The target is a HigA family addiction module antitoxin from Propionibacteriaceae, and the binder is a nanobody; residues are numbered sequentially along each chain as shown.

Target sequence: MTTLGATVAAPIHPGEILMEELLIPLGISQRRLSVATGLSLQEISELVHCKCRITSDLAHRLAAYFGTSDQFWFDLQDSYDLESAEAACLC

Starting nanobody, the first baseline: QVQLQESGGGLVQPGGSLRLSCAASGDISDMKTMGWYRQAPGHQRELVAVKYKRRPPGYTESVKGRFTISRDNARKMVYLQMNSLKPEDTAVYYCNANPSLLGLLFGGDGEYWGQGTQVTVSS

Structure prediction before any mutation:
């Protein structure tokens, strides 16, 4: 098991994964994503700026569009929550 | 495919410095992360330093302020400058590259690893 530790780097939010692994490489704008998924531009902006959590509806819509499982998005959120809780405990 | 080869390891006295180099066989500009790991005998491999495309580099706590990771895409090189070395830094150091942030988070296919270079810090 690879241990990143809370102090190696800031936790990676699911929104960063959306930008770096999907939107940028596939050349998909936030506006195009909004049209395709039915999410508002504001909702997408909040996600890519790491201001919101992955909800069941968000996971379902992203999974349907990108061809991932819903669980993929939940796992990203769980990883972020775990590492964020570890960092918070250091305060 | 990318092949990674480390160099620059060796024997050094406490307080000394070494610069590890990692030569890549191909273009590394698309790698989401490049990093250095180390493994001492009887210990799990641990992340030491990671270089991202769009965020500050990360370091494990025991090396912060002493080690600096850098990356030269034109020369296809990744470096680890190691200053103020301690006996506790003794390990085999491995270069790692991931085309995806998912490799850093979860491991998996597509990771590239070097063969390792020994760093020994002893008086």
């Amino acid at each position: 098991m690879t241990t990143l530790g809370a102090t190696v780097a800031a936790p990676i939010h699911p929104g960063e994964i959306l930008m770096e692994e999907l939107l940028i490489p596939l050349g998909i704008s936030q506006r195009r994503l909004s049209v395709a998924t039915g999410l508002s531009l504001q909702e997408i902006s909040e996600l890519v700026h790491c201001k919101c959590r992955i909800t069941s509806d968000l996971a379902h819509r992203l999974a349907a569009y990108f061809g991932t499982s819903d669980q993929f998005w939940f796992d990203l959120q769980d990883s972020y929550d775990l590492e964020s809780a570890e960092a918070a405990c250091l305060c | 495919q990318v092949q990674l080869q480390e160099s620059g390891g060796g024997l050094v006295q406490p307080g000394g410095s070494l610069r590890l180099s990692c030569a890549a066989s191909g273009d590394i500009s698309d790698m989401k992360t490049m990093g250095w790991y180390r493994q001492a005998p009887g210990h799990q491999r641990e992340l030491v330093a990671v270089k991202y495309k769009r965020r500050p580099p990360g370091y494990t706590e025991s090396v912060k302020g002493r080690f600096t990771i850098s990356r030269d895409n034109a020369r296809k090189m990744v470096y680890l400058q190691m200053n103020s070395l301690k006996p506790e830094d003794t390990a085999v150091y491995y270069c790692n590259a991931n085309p995806s942030l998912l490799g850093l988070l979860f491991g998996g296919d597509g990771e590239y690893w070097g063969q390792g270079t020994q760093v020994t810090v002893s008086s």

Every structure and every outcome described here is computed, and none has been measured.

## First candidate: Leu102Gln with Leu105Lys

This candidate carries two substitutions in CDR3, Leu102Gln and Leu105Lys. The modelled interface deteriorates, and the baseline stays as it was. In the baseline, Leu102 lies against Ile17 and Phe72 on the target's helices, while Leu105 rests on Ile17 and on Ile12, a loop residue. With both leucines replaced, the model no longer settles on a reliable placement, so no new contacts can be read. A likely reason is that a polar amide and a charged amine suit these nonpolar neighbors poorly. The two changes come together, so neither can be blamed alone.

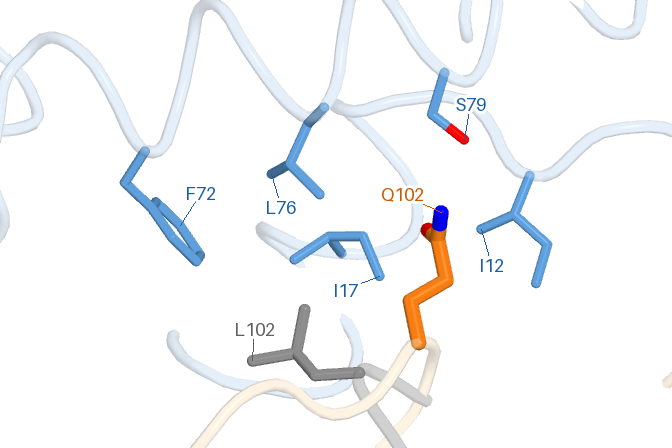
Leu102Gln, with the old side chain in gray, the new one in orange and target residues including Ile17 and Phe72 in blue, the variant laid onto the earlier design's pose. Here and below, any dashes link polar atoms that lie close in one sampled model; the discussion ignores those that don't recur across predictions.

## Second candidate: Gly58Asn with Leu101Val

The next pair is Gly58Asn in CDR2 and Leu101Val in CDR3. Again the modelled interface deteriorates, and neither substitution is kept. Gly58 only grazes the target's Val8 and Ala9. Leu101 is more deeply involved: its side chain covers Ile17 and the nonpolar parts of Glu16, Glu20 and Glu21, and its backbone hydrogen-bonds to Glu21. The variant's placement is too uncertain to show what replaces these contacts. Valine is smaller than leucine and may cover less of this surface, but the added bulk at position 58 could matter just as much.

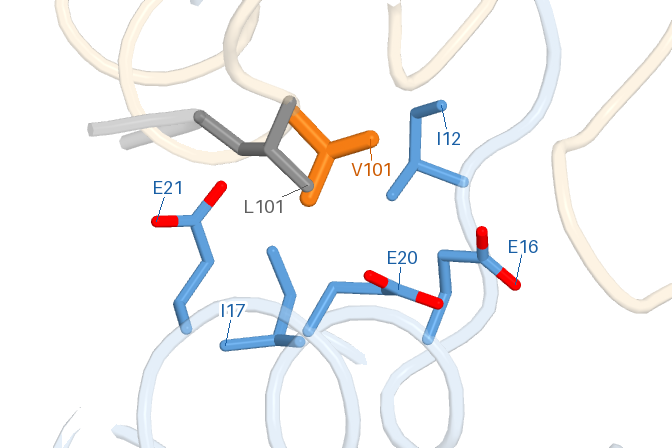
Leu101Val beside the target's Ile12, Glu16, Ile17, Glu20 and Glu21.

## Third candidate: Phe106Trp

A single substitution in CDR3, Phe106Trp, exchanges one aromatic residue for a larger one. The modelled interface improves, and tryptophan becomes part of the baseline. Phe106 sits against Leu76 and Ser79 on a target helix. Trp106 keeps its hold on Leu76, extends to Phe72 and Asp75, and hydrogen-bonds to Ser79. The gain plausibly reflects tryptophan's size together with its ability to form a hydrogen bond, which phenylalanine's side chain lacks.

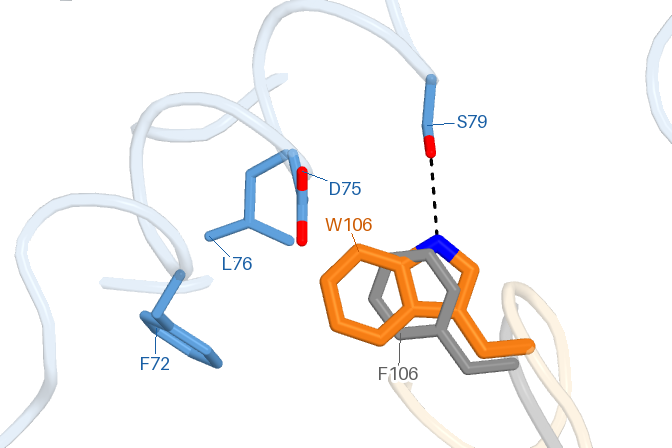
Phe106Trp beside the target's Phe72, Asp75, Leu76 and Ser79.

## Fourth candidate: Gly58Thr

Here Gly58Thr places a branched side chain in CDR2, where the baseline has none. The outcome is a deterioration of the modelled interface, so glycine remains. Thr58 does find a partner, resting against the target's Ala10, and the binder's framework residue Leu47 now reaches Ala9. In exchange, Arg55 loses its hydrogen bond to the backbone of Ala10. It may be that the extra bulk at position 58 disturbs this more valuable neighbor.

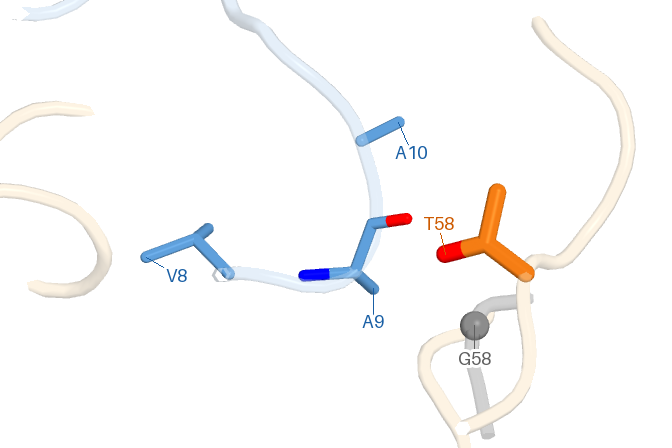
Gly58Thr beside the target's Val8, Ala9 and Ala10.

## Fifth candidate: Tyr52Ile with Glu111Asn

Two substitutions arrive together, Tyr52Ile in CDR2 and Glu111Asn in CDR3. This time the modelled interface improves, and both are carried forward. Tyr52 lies against the target's Ala9, whereas Ile52 makes only slight contact with Leu4, Ala9 and Glu16. Position 111 has no lasting contact with the target before or after. Elsewhere, Arg55 now also rests against Ala10. The direct contacts at the two changed positions do not explain the gain, and the credit cannot be divided between them.

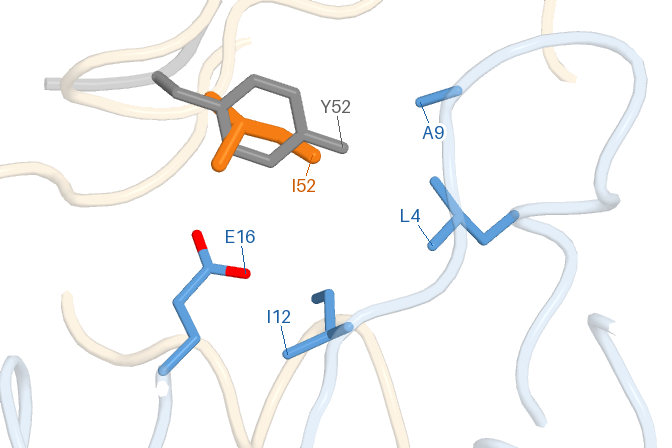
Tyr52Ile beside the target's Leu4, Ala9, Ile12 and Glu16.

## Sixth candidate: Leu104Tyr

Leu104Tyr changes a CDR3 residue from a compact nonpolar side chain to a large aromatic one. The modelled interface improves, and Tyr104 joins the baseline. Leu104 rests against Leu4 in a target loop; Tyr104 turns to Ile12 instead. The change has costs, since a backbone-to-backbone hydrogen bond between Tyr59 and the target's Val8 disappears, as does the one from Ser100 to Glu21. The broad aromatic surface against Ile12 may outweigh those losses.

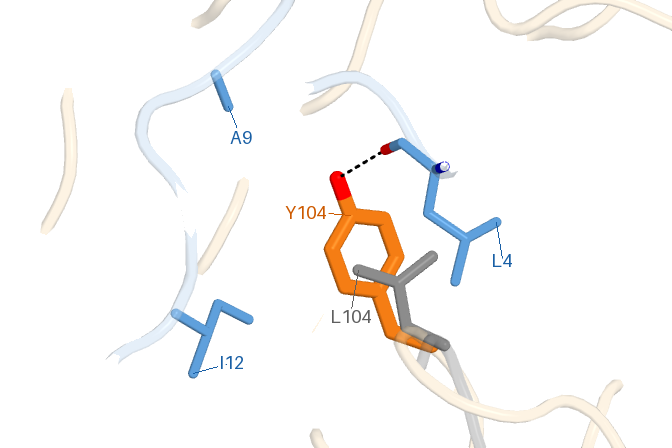
Leu104Tyr beside the target's Leu4, Ala9 and Ile12.

## Seventh candidate: Ser100Gly

Ser100Gly removes a small polar side chain from CDR3. The modelled interface is essentially unchanged, and serine stays in the baseline. By this stage Ser100 has only a light contact with the target's Glu21, and Gly100 keeps one just as light. The serine side chain therefore seems to contribute little in this context.

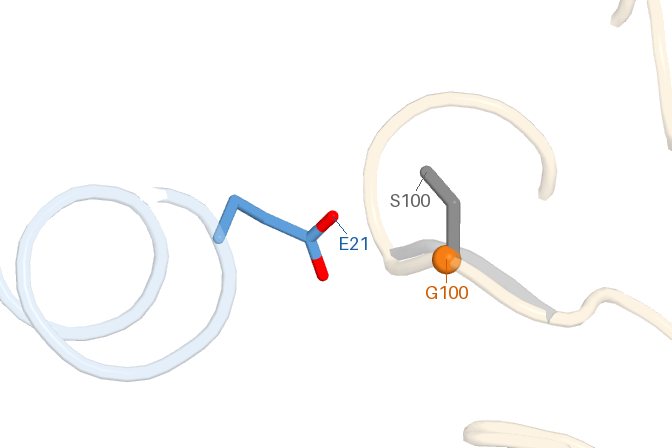
Ser100Gly beside the target's Glu21.

## Eighth candidate: Ser100Asn

At the same position, Ser100Asn supplies a larger polar side chain. The modelled interface deteriorates, and the baseline does not change. Asn100 touches Glu21 no more firmly than serine does. Nearby, Leu101 gains contact with Glu21, while Arg55 in CDR2 gives up its contact with Ala10. These modest shifts do not clearly account for the result, though asparagine's extra size brings no visible benefit.

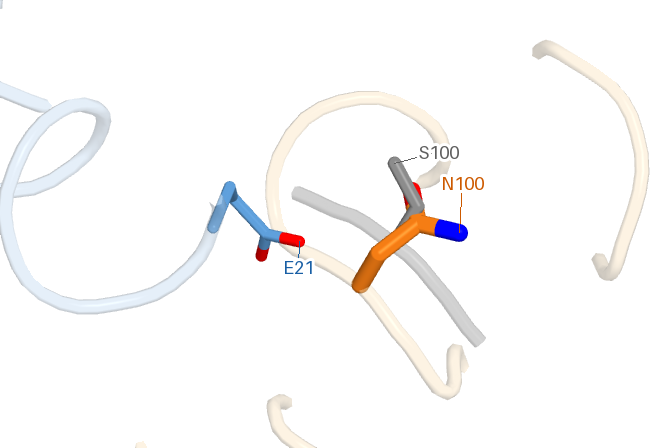
Ser100Asn beside the target's Glu21.

## Ninth candidate: Leu101Phe

Leu101Phe puts an aromatic ring at a central CDR3 position. The modelled interface deteriorates greatly, and leucine is retained. In the current baseline, Leu101 covers Ile12, Ile17 and Glu20, with its backbone hydrogen-bonded to Glu21. Phe101 preserves all of this and adds contact with Glu21, while Ser100 regains a hydrogen bond to that same glutamate. The one listed loss is Lys32's hydrogen bond to the backbone of Glu20. The larger ring may fit less comfortably than leucine, but the contacts alone do not explain so large a drop.

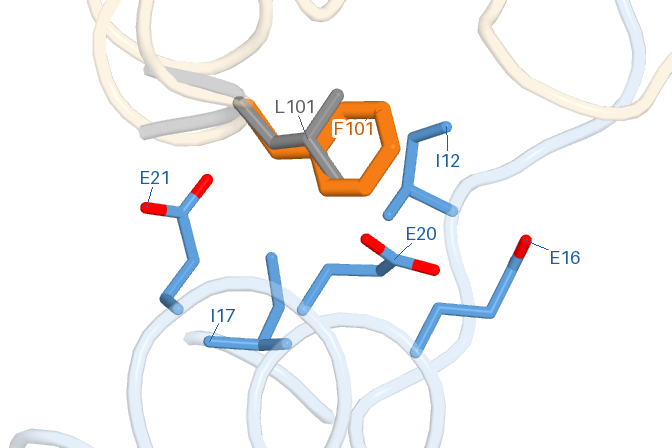
Leu101Phe beside the target's Ile12, Glu16, Ile17, Glu20 and Glu21.

## Tenth candidate: Tyr104Glu

Tyr104Glu replaces the aromatic residue in CDR3 with an acidic one. The modelled interface deteriorates greatly, so Tyr104 stays. Tyrosine's contact with Ile12 vanishes, and Glu104 finds no lasting partner on the target. Lys32 does pick up some contact with Glu20, but this evidently does not compensate. The probable reason is simple: a charged side chain is a poor substitute for an aromatic one beside isoleucine.

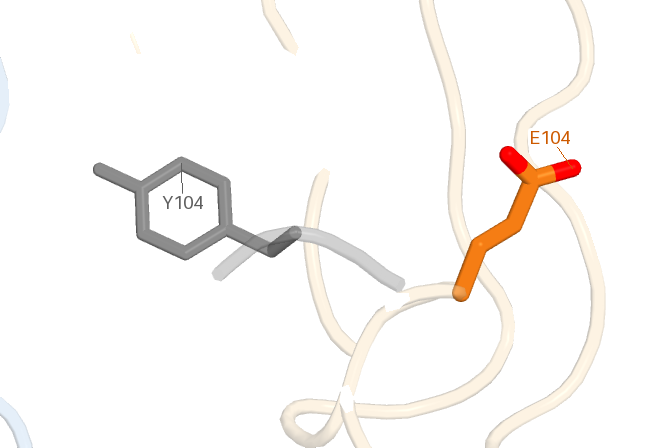
Tyr104Glu, with the old binder laid onto the new pose and no target residue close enough to be drawn.

## Eleventh candidate: Tyr104Asp

Tyr104Asp tests the shorter acidic residue at the same place. Once more there is a large deterioration of the modelled interface, and the baseline is kept. Here the model cannot place the variant reliably, so whatever contacts Asp104 might make remain unknown. The result agrees with the glutamate variant: a negative charge seems unsuited to the place where Tyr104 meets Ile12.

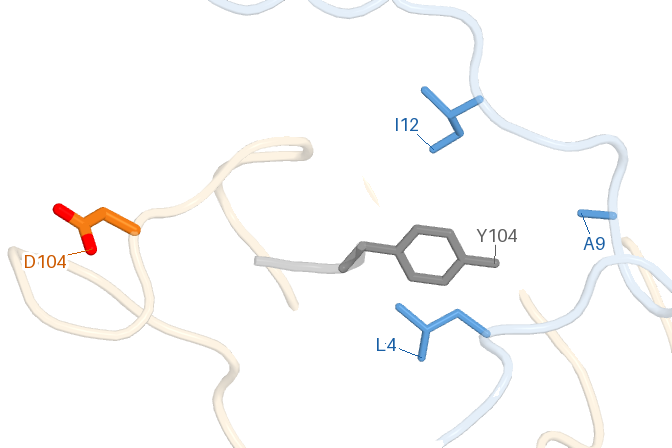
Tyr104Asp beside the target's Leu4, Ala9 and Ile12, the variant laid onto the earlier design's pose.

## Twelfth candidate: Arg54Asn

In CDR2, Arg54Asn exchanges a long, positively charged side chain for a short, neutral one. The modelled interface holds level, and arginine remains in the baseline. Arg54 lies along the target's Glu20 and forms a salt bridge with it; Asn54 merely brushes the same residue. Losing a salt bridge at so little cost suggests that this one adds little to the predicted binding.

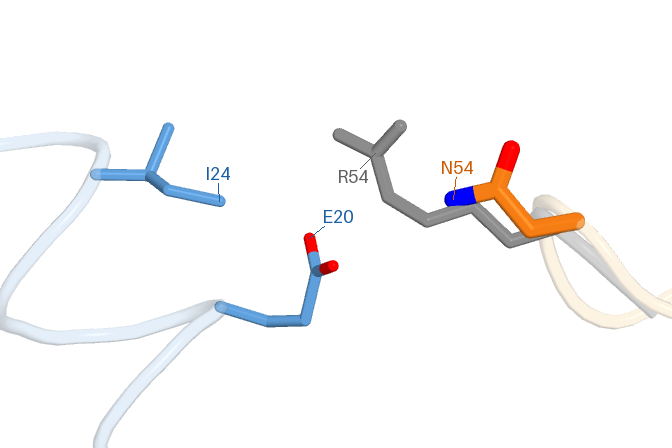
Arg54Asn beside the target's Glu20 and Ile24.

## Thirteenth candidate: Lys32Gly

Lys32Gly strips the side chain from a charged CDR1 residue. The modelled interface deteriorates greatly, and lysine is kept. The side chain of Lys32 hydrogen-bonds to the backbone of Glu20 and forms a salt bridge with Glu21. Glycine can do neither, and the model finds no dependable placement for the variant. Removing a positive charge that faces acidic residues is the likely cause.

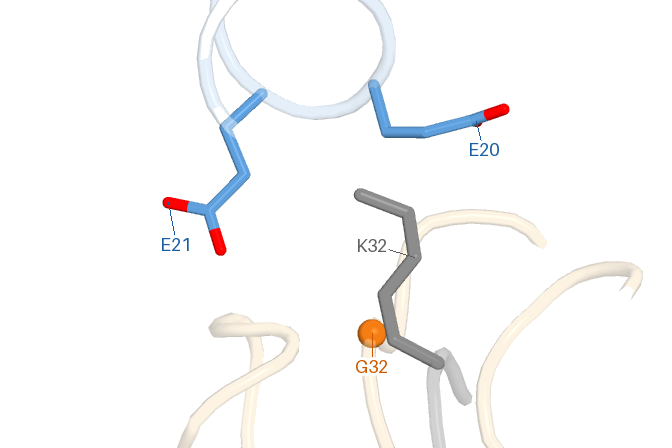
Lys32Gly beside the target's Glu20 and Glu21.

## Fourteenth candidate: Lys53Leu with Trp106Arg

This candidate combines Lys53Leu in CDR2 with Trp106Arg in CDR3. The modelled interface deteriorates, and both substitutions are dropped. Lys53 has no lasting contact in the baseline, whereas Leu53 settles against Glu20. Arg106 retains only a faint touch on Phe72, giving up tryptophan's contacts with Asp75 and Leu76 and its hydrogen bond to Ser79. Arg54 also loses its contact and salt bridge with Glu20. Several interactions appear in return: a salt bridge from Lys32 to Glu20, a hydrogen bond from Ser100 to Glu21, and the backbone pairing of Tyr59 with Val8. The loss of the aromatic surface is a plausible cause, though the pairing leaves it unproven.

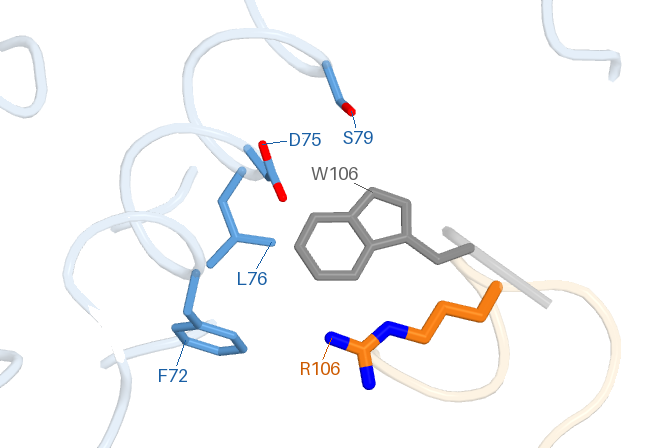
Trp106Arg beside the target's Phe72, Asp75, Leu76 and Ser79.

## Fifteenth candidate: Lys32Tyr

Lys32Tyr returns to CDR1, this time with a large, neutral aromatic residue. The modelled interface deteriorates, leaving Lys32 in place. Tyr32 rests against Glu20, but the salt bridge with Glu21 and the hydrogen bond to Glu20's backbone are gone. Leu102 gains contact with Glu21 and a backbone hydrogen bond to it, while Leu101 loses its contact with Glu20. Size alone does not seem to replace lysine's positive charge here.

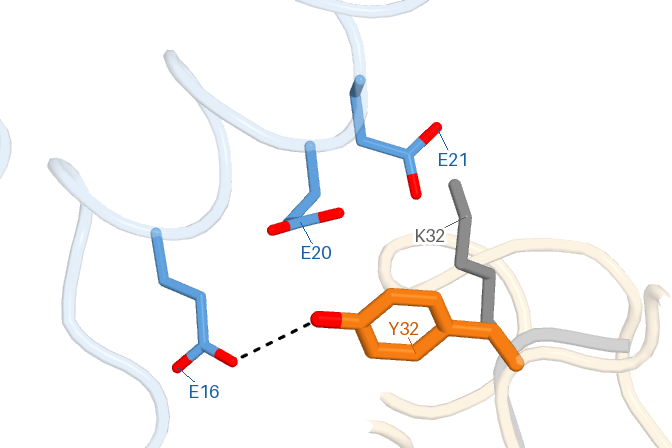
Lys32Tyr beside the target's Glu16, Glu20 and Glu21.

## Sixteenth candidate: Trp106Tyr

Trp106Tyr keeps an aromatic ring at the end of this CDR3 contact but makes it smaller. The modelled interface deteriorates greatly, and tryptophan stays. Tyr106 holds on to Leu76 alone, without the contacts to Phe72 and Asp75 or the hydrogen bond to Ser79. Added contact between Leu101 and Glu21 does not make up the difference. The smaller ring probably covers too little of the helix.

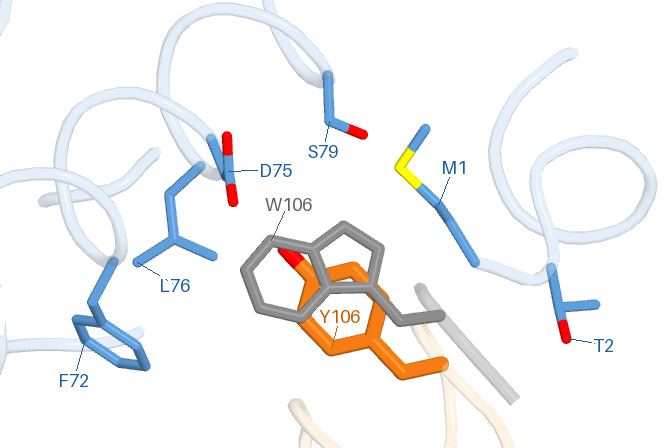
Trp106Tyr beside the target's Phe72, Asp75, Leu76 and Ser79.

## Seventeenth candidate: Gly58Pro

Gly58Pro introduces a rigid residue into CDR2. The modelled interface deteriorates greatly, and the baseline keeps its glycine. Gly58 has only a glancing contact with Val8, while Pro58 rests against Ala10. The whole binder shifts in its predicted placement, and Arg55 loses both its contact with Ala10 and its hydrogen bond to that residue's backbone. Proline's bulk and rigidity may be what this spot cannot accommodate.

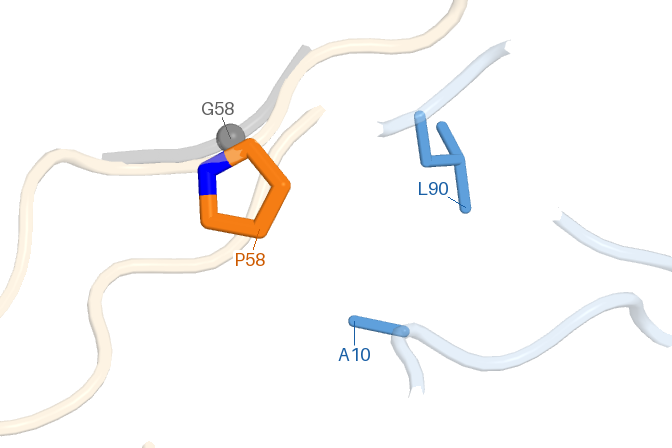
Gly58Pro beside the target's Ala10 and Leu90, with the old binder laid onto the new pose.

## Eighteenth candidate: Met31Phe

Met31Phe changes a nonpolar CDR1 residue next to Lys32 into an aromatic one. The modelled interface improves, and Phe31 enters the baseline. Neither methionine nor phenylalanine makes lasting contact with the target, so the contacts offer no explanation. An indirect effect within the binder is possible, but nothing here demonstrates it.

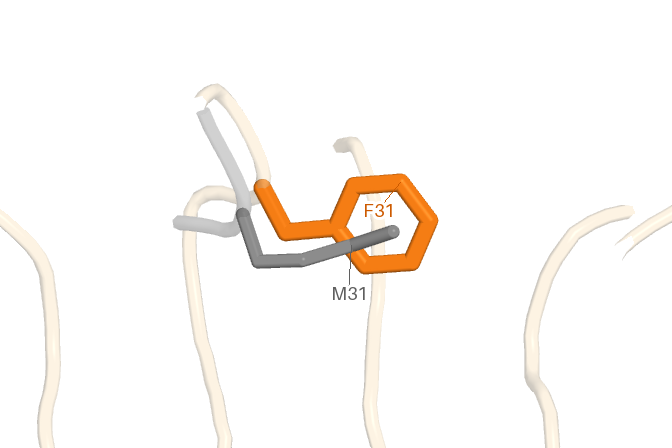
Met31Phe in CDR1, with no target residue close enough to be drawn.

## Nineteenth candidate: Arg55Asn

Arg55Asn shortens a CDR2 side chain and removes its charge. The modelled interface deteriorates greatly, and Arg55 is retained. In the baseline this arginine hydrogen-bonds to the backbone of Ala10 and Pro11, rests against Ala10 and forms a salt bridge with Glu16. The variant has no trustworthy placement from which to read new contacts. Asparagine is probably too short, and lacks the charge, to do the same work.

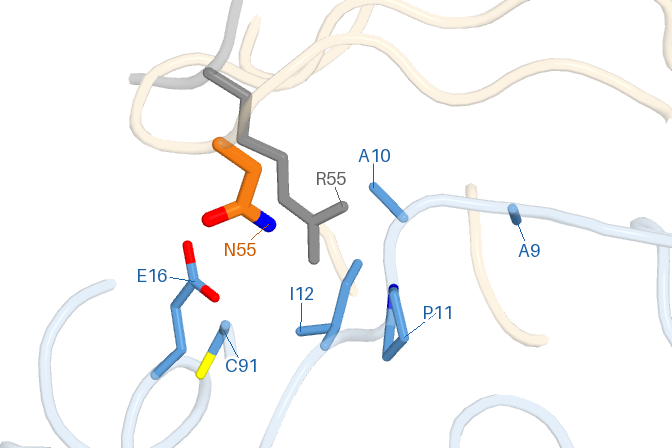
Arg55Asn beside the target's Ala9, Ala10, Pro11, Ile12 and Glu16.

## The resulting design

The best design overall is the baseline that includes Met31Phe. It differs from the starting nanobody by Met31Phe, Tyr52Ile, Leu104Tyr, Phe106Trp and Glu111Asn, and its modelled interface is greatly improved over the start.

Final sequence: QVQLQESGGGLVQPGGSLRLSCAASGDISDFKTMGWYRQAPGHQRELVAVKIKRRPPGYTESVKGRFTISRDNARKMVYLQMNSLKPEDTAVYYCNANPSLLGYLWGGDGNYWGQGTQVTVSS

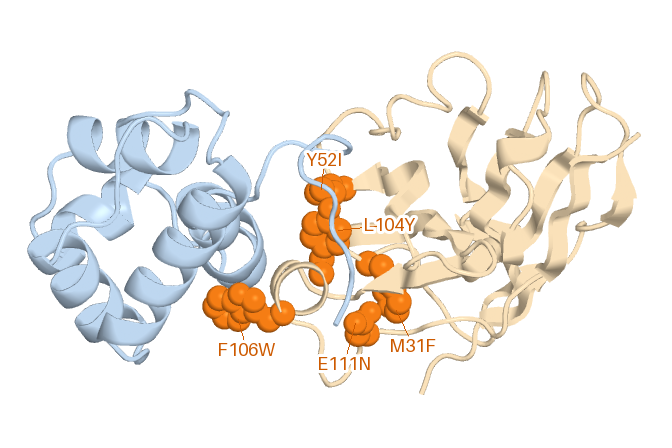
The whole final complex, with the target in pale blue, the binder in pale orange and the side chains that differ from the start as orange spheres.

## What this target asks of a binder

The predictions favor a nonpolar and aromatic CDR3 flanked by well-placed positive charges. Position 106 faces the helix carrying Phe72, Asp75, Leu76 and Ser79, and tryptophan is favored there: phenylalanine and tyrosine both fare worse, as does arginine in a paired change. Position 104, beside Ile12, favors tyrosine over leucine and strongly disfavors acidic residues.

Leucine is the safest choice at position 101, which meets Ile12, Ile17 and the nearby glutamates. Phenylalanine is strongly disfavored, while valine was tried only alongside another change. Leu102 and Leu105 also appear to belong against the nonpolar surface, but they were replaced only together, so their separate importance is open.

Positive charge matters most at two places. Lys32 answers Glu20 and Glu21, and neither glycine nor tyrosine replaces it well. Arg55 joins Glu16 to the loop at Ala10 and Pro11, and asparagine is a poor stand-in. Not every charged contact carries equal weight, since Arg54 can become asparagine with little predicted change.

Glycine is favored at position 58; threonine and proline both do worse there, and asparagine does so in a pair. Position 100 tolerates serine or glycine, but asparagine is less favorable. Phenylalanine at position 31 is favored for reasons the contacts do not reveal, and the benefit of Ile52 with Asn111 belongs, for now, to the pair. In short, the predictions advise against placing acidic or polar groups on the nonpolar patches, removing the charges at 32 and 55, or adding bulk at 58.